# Fitting a Nanobody to an Ester Cyclase

How does a protein grip a surface where greasy side chains lie among charges, amides and exposed backbone? Burying the greasy parts pays, but every polar group stripped of water needs a new partner. That was the problem posed by a site of loops and helices on an ester cyclase from a Gammaproteobacteria bacterium.

The target sequence was: MSDEQNLQRVADFFQAMTDRNFDYIESFLAPDHQFFFPLSPVPLNRDAHIGMNREFGVSIPDVTWQIDDQFVAGDKVVTRGSISGTHQGDFQGVPASGNAMNVKYINIVQLRDGLNINEWDSLDTLSFMQQLGAVPPPR

The starting nanobody was: QVQLVESGGGLVQAGGSLRLSCAASGFTLSSIFTYWYRQAPGKEREWVAAIFGSEAQTEYADSVKGRFTISRDNAKNTVYLQMNSLKPEDTAVYYCYVIRFEEYWGQGTQVTVSA

Predicted complex (target, then binder):
Amino acid sequence: MSDEQNLQRVADFFQAMTDRNFDYIESFLAPDHQFFFPLSPVPLNRDAHIGMNREFGVSIPDVTWQIDDQFVAGDKVVTRGSISGTHQGDFQGVPASGNAMNVKYINIVQLRDGLNINEWDSLDTLSFMQQLGAVPPPR
Amino acid sequence: QVQLVESGGGLVQAGGSLRLSCAASGFTLSSIFTYWYRQAPGKEREWVAAIFGSEAQTEYADSVKGRFTISRDNAKNTVYLQMNSLKPEDTAVYYCYVIRFEEYWGQGTQVTVSA
């Protein structure tokens, strides 16, 4: 697939995450998909990543992925943006706080034949946990 | 306050089976990623199996795939590792592991597989 097609497919993926369009999310992730993020020492397989995204949307029903910058590098698409919403349900054992959340992220998707085979998230996990009320703010 | 306690280890002959348990207290496992690791004498600790979130999706290291099964009983707040077709190479201390704000490790349970 062309760079333009890869860029559009990843942009559509972030829009699908905001829109809760799991038909697109499920079709975009390759069967051998691996998801790497800071709070798991073992990557999530395809079904685990989809399940975590569903749980995230239950916990933060107004969740929005905003894209601030995006570009293609070889078979990878890099996205920089923010995740926002209101923490209204349990997430990963963190009880609902009612807090507004806005957390910056950098994401890399590696594509093969237009499918997401590997994905890396880097987000400010300390700020995320602090905003959810799971960790006290510094001093 | 937060505690993970493994049990179910022991001595077993090659080809045998064991079921390990990891009971949690101080928090609920039902939506949390839980992992089994093992450490053989003189080796680094290695990942064995994982159970992910409320949908209980699972993943295994290649060395145990098809022989080991991870599962969770939410009512008992316990994660299990069913180990079948055990080999001498599976001899290790087995640990359960959770990360949320901090890393939490159990004390470990010894599994010894004799030839």

None of these binders was made or tested, so every structure and outcome was computed rather than measured. Residues were numbered sequentially along each chain, without an antibody numbering scheme.

## CDR1 and CDR3 against the target's loops

The first step was Y35L, in the binder's CDR1. The tyrosine had hydrogen-bonded to target S40 and rested against P41 and V42. Computed binding went down sharply, and the starting design remained the running best. The model could not place the variant reliably. Leucine lacked both ring and hydroxyl, and either loss might have mattered.

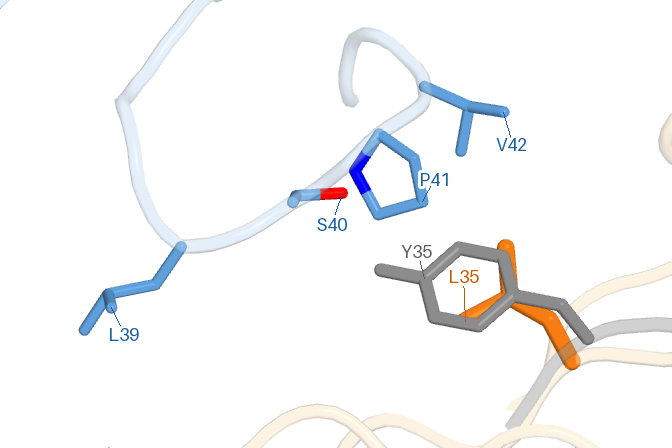
Y35L beside target L39, S40, P41 and V42, with the old side chain gray, the new one orange and target residues blue. These views use one predicted model apiece and draw its polar contacts as dashes; the text goes by what most predictions agree on, which may be fewer bonds.

Next came F101P in CDR3, where phenylalanine had lain against target M129, A134 and V135. The variant outperformed the start in silico and became the running best. Proline kept only M129, while binder F33 gained a backbone hydrogen bond to target Q92 and some other contacts lapsed. The contacts offered no clear explanation, though proline may have restrained the loop in a useful shape.

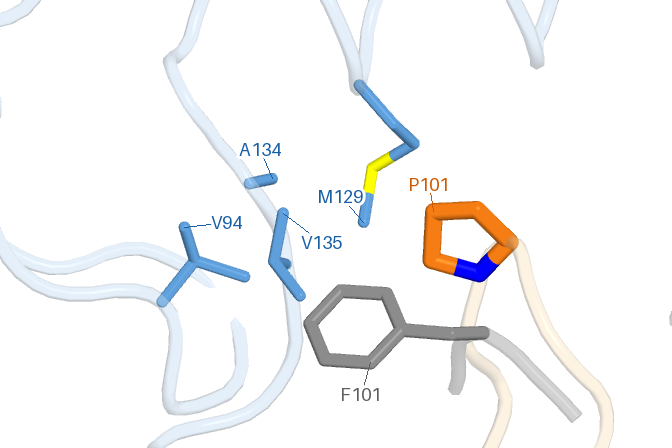
F101P with target V94, M129, A134 and V135.

## Along CDR1

I32R put a long, charged side chain where isoleucine had touched target Q92 and G93. The result was a large predicted loss, so isoleucine stayed. Arginine hydrogen-bonded to the Q92 backbone, but the binder shifted and its S31 lost a backbone bond to that same residue. The new bond apparently did not repay the disturbance.

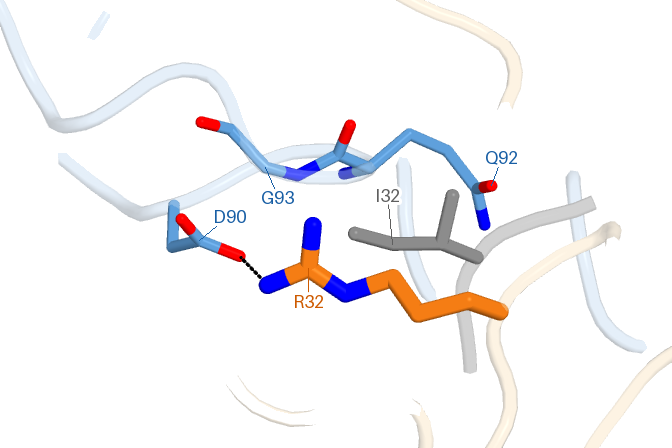
I32R near target D90, Q92 and G93.

I32G removed that same side chain from beside target Q92 and G93. This design was far less likely to bind, by the model, and was dropped. No dependable binding arrangement emerged. Taken with arginine, glycine suggested that a compact, branched residue helped hold CDR1 in position.

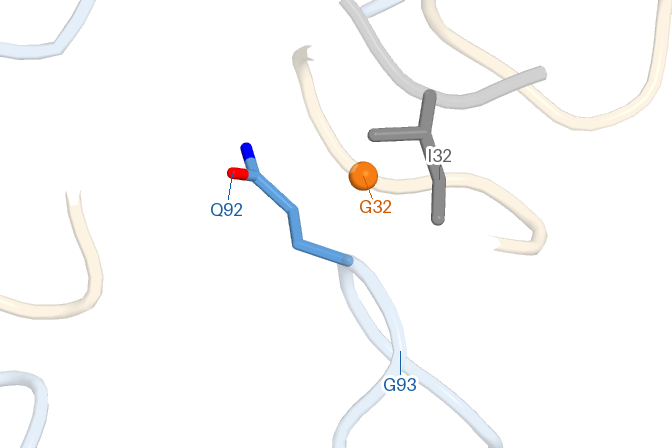
I32G beside target Q92 and G93.

Y35I replaced the tyrosine that, in the running best, hydrogen-bonded to target S40 and pressed against S40 and P41. It underperformed badly in silico and was set aside. As with leucine, the model found no convincing placement, which suggested that aliphatic bulk could not stand in for tyrosine.

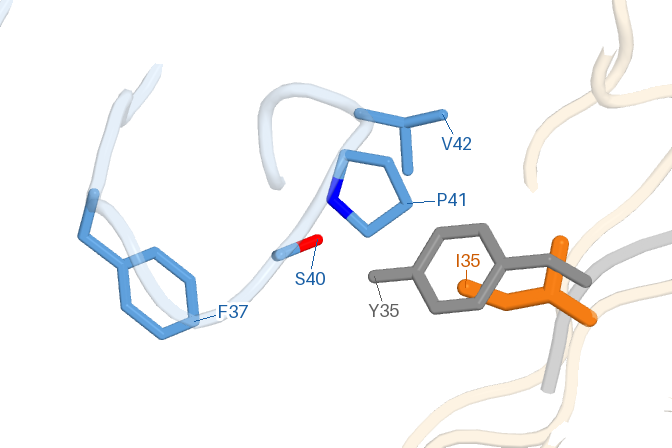
Y35I with target F37, S40, P41 and V42.

F33W enlarged a residue that had contacted target F37, L44, M52 and Q92, with a backbone hydrogen bond to Q92. Computed binding went down, and phenylalanine stayed. Tryptophan bonded to target S40 and lay along P41, V42 and L44, while the binder moved and its Y35 lost its own bond to S40. The larger ring probably competed with its neighbor for the same loop.

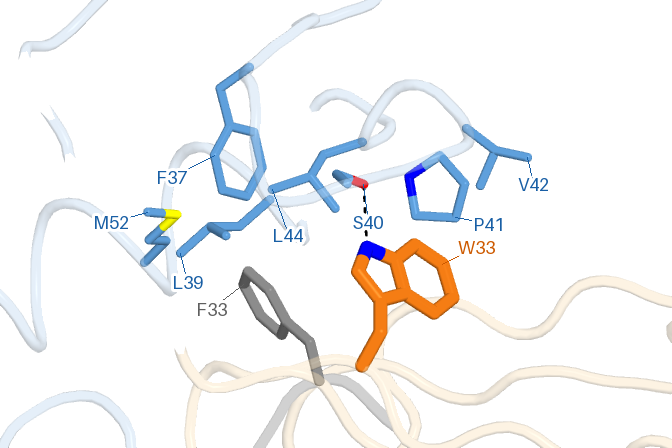
F33W among target F37, S40, P41, V42, L44 and M52.

What did the tyrosine's hydroxyl contribute? Y35F removed just that group, which had bonded to target S40 while the residue leaned on S40 and P41. The substitution was predicted to destabilize the complex greatly and was not kept. Phenylalanine preserved the packing, so the missing hydrogen bond was the likely cause.

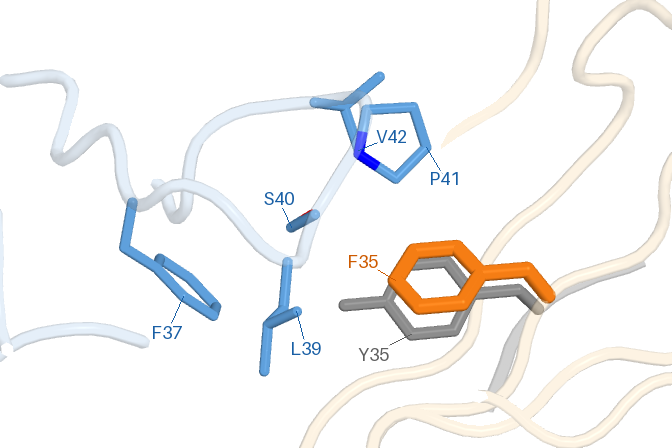
Y35F with target F37, L39, S40, P41 and V42.

## CDR3 and its surroundings

R100F exchanged charge for an aromatic ring where arginine had only grazed target L39, Q92 and G93. Computed binding rose steeply, and the substitution joined F101P in the running best. The ring settled among target L39, F91, Q92, V94 and M129. Polar contacts also rearranged, with binder E55 gaining a salt bridge to target R54. Most plausibly, phenylalanine filled a largely hydrophobic pocket that arginine had left empty.

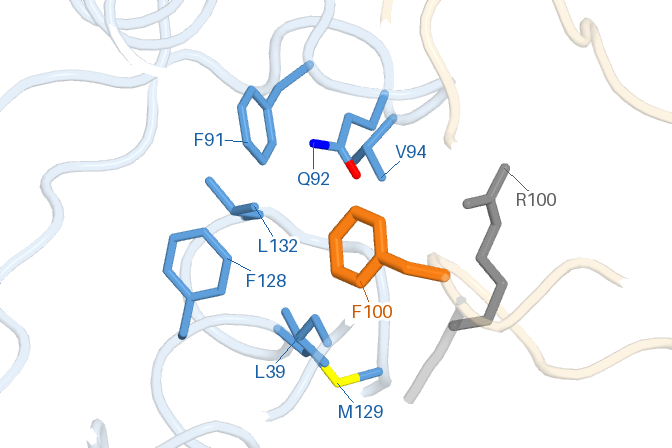
R100F among target L39, F91, Q92, V94, F128, M129 and L132.

## CDR2 and the facing helix

G53V added a branched side chain where the binder's glycine had just brushed target E55. The variant heavily underperformed the running best in silico, so glycine remained. Valine reached target G51 and M52, but the salt bridge to target R54 disappeared, as did the bond from binder S31 to the target's G93 backbone. Glycine's small size or backbone freedom may have mattered more than added packing.

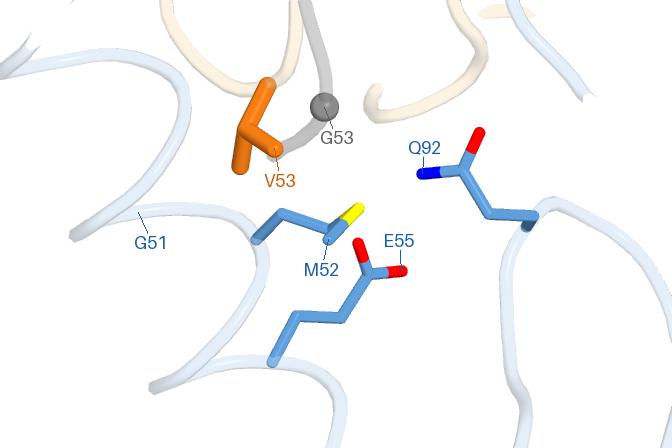
G53V near target G51, M52, E55 and Q92.

Q57I changed a glutamine that had rested on target D47 and A48. This brought a predicted gain and was carried forward. Isoleucine touched the same residues, and binder F52 now reached target V42. Because glutamine had made no hydrogen bond to the target there, a less flexible, nonpolar side chain perhaps covered the patch at lower cost.

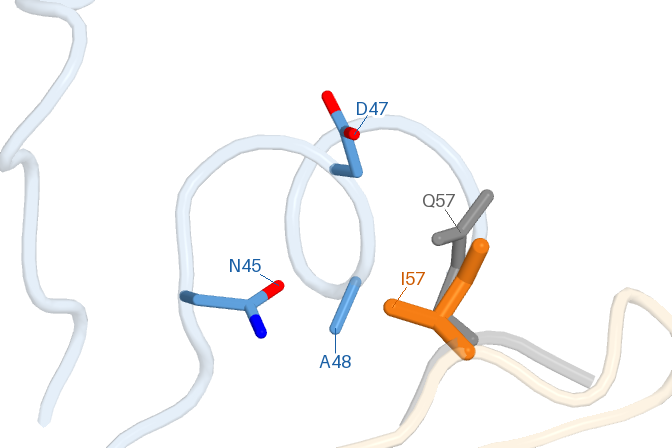
Q57I beside target N45, D47 and A48.

## CDR3 positions 100 and 101

F100V shrank the residue lying among target L39, F91, Q92, V94 and M129. The model made this design less likely to bind, and the running best stood. Valine merely skimmed target Q92 and G93, apparently too short to enter the pocket.

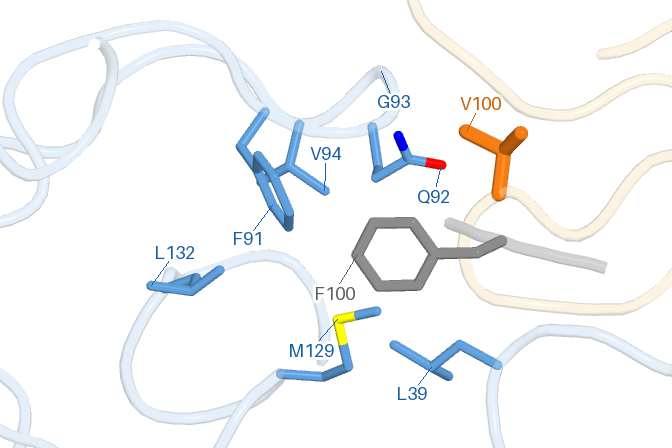
F100V with target L39, F91, Q92, G93, V94 and M129.

F100L offered a longer aliphatic chain in place of the same ring and its pocket contacts. It too underperformed in silico and was discarded. Like valine, leucine made only glancing contact with target Q92 and G93. Hydrophobicity alone seemed insufficient without the ring's reach and flat shape.

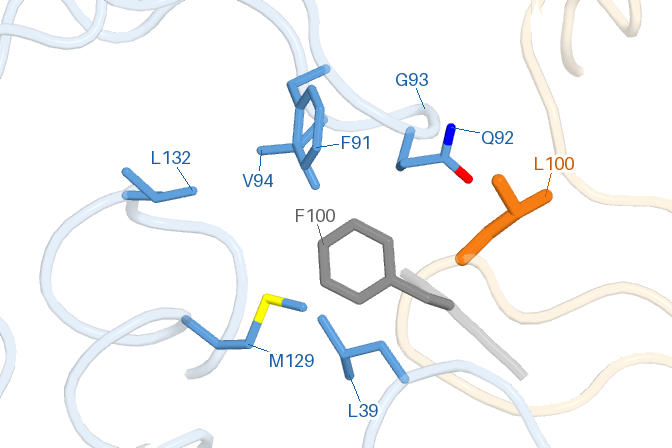
F100L with target L39, F91, Q92, G93, V94 and M129.

P101Y replaced the proline, which by then sat against target V94. Computed binding fell a long way, so proline was retained. Tyrosine reached target M129, A134 and P136, but binder F100 lost its hold on L39 and F91. A bulky neighbor may have pulled F100 out of place. Since proline had also outperformed phenylalanine in silico before F100 arrived, loop shape probably mattered as well.

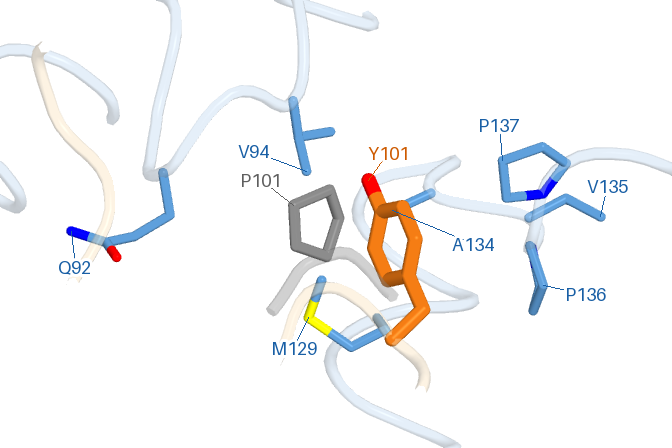
P101Y near target V94, M129, A134, V135 and P136.

## CDR1 and the loop around target S40

Y35V put a small, branched residue where tyrosine had bonded to target S40 and contacted P41 and V42. A large predicted loss followed, leaving the running best unchanged. Valine still touched P41 and V42, but binder F33, F52 and I57 each gave up some packing. Without the bond to S40, the interface apparently settled less well.

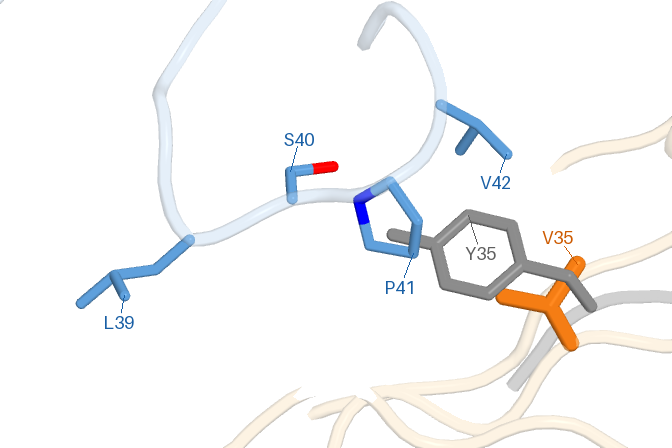
Y35V beside target L39, S40, P41 and V42.

Y35F was then tried with F100 and I57 in place, again removing the hydroxyl bonded to target S40 from a ring lying on P41 and V42. The variant was far less likely to bind, by the model, and tyrosine stayed. Phenylalanine touched S40, P41 and V42 without the hydrogen bond. The predicted gains elsewhere had evidently not made that hydroxyl dispensable.

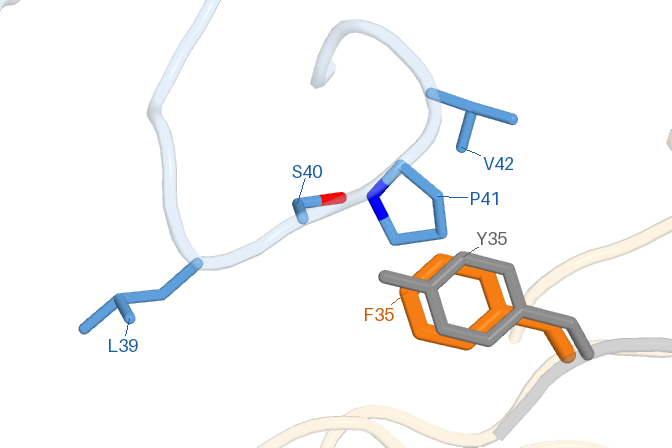
Y35F beside target L39, S40, P41 and V42.

## The whole interface

The best design overall carried Q57I, R100F and F101P. It far outperformed the start in silico, and its interface was predicted with confidence.

Its sequence was: QVQLVESGGGLVQAGGSLRLSCAASGFTLSSIFTYWYRQAPGKEREWVAAIFGSEAITEYADSVKGRFTISRDNAKNTVYLQMNSLKPEDTAVYYCYVIFPEEYWGQGTQVTVSA

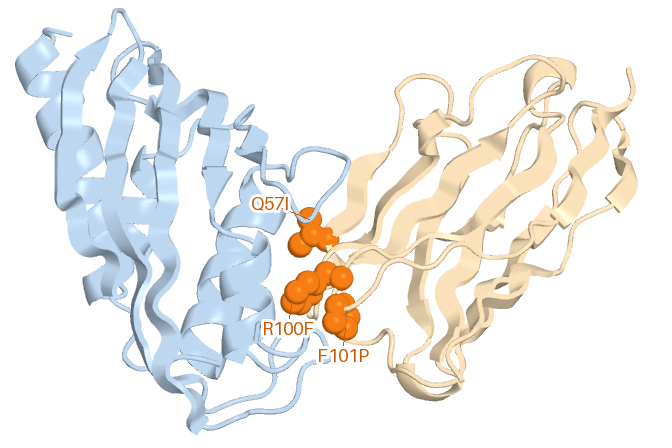
The final complex, with the target pale blue, the binder pale orange and the side chains that differ from the start as orange spheres.

So what did this target want from a binder? The predictions favored aromatic residues with distinct jobs: tyrosine at 35 to hydrogen-bond to target S40, phenylalanine at 33 against target F37, L44 and M52, and phenylalanine at 100 in the pocket lined by target L39, F91, V94 and M129. Around them, the model preferred isoleucine at 32 and 57, glycine at 53 and proline at 101. Binder W47, F52, Y97 and I99 added packing along the target's P41 to L44 stretch, though those positions were never varied.

The predictions argued against losing the hydroxyl at 35, enlarging 33 to tryptophan, or placing arginine or a smaller aliphatic residue at 100. They also disfavored arginine or glycine at 32, valine at 53 and an aromatic ring at 101. Above all, they favored filling the hydrophobic pocket with a ring while leaving the tyrosine's bond to target S40 undisturbed.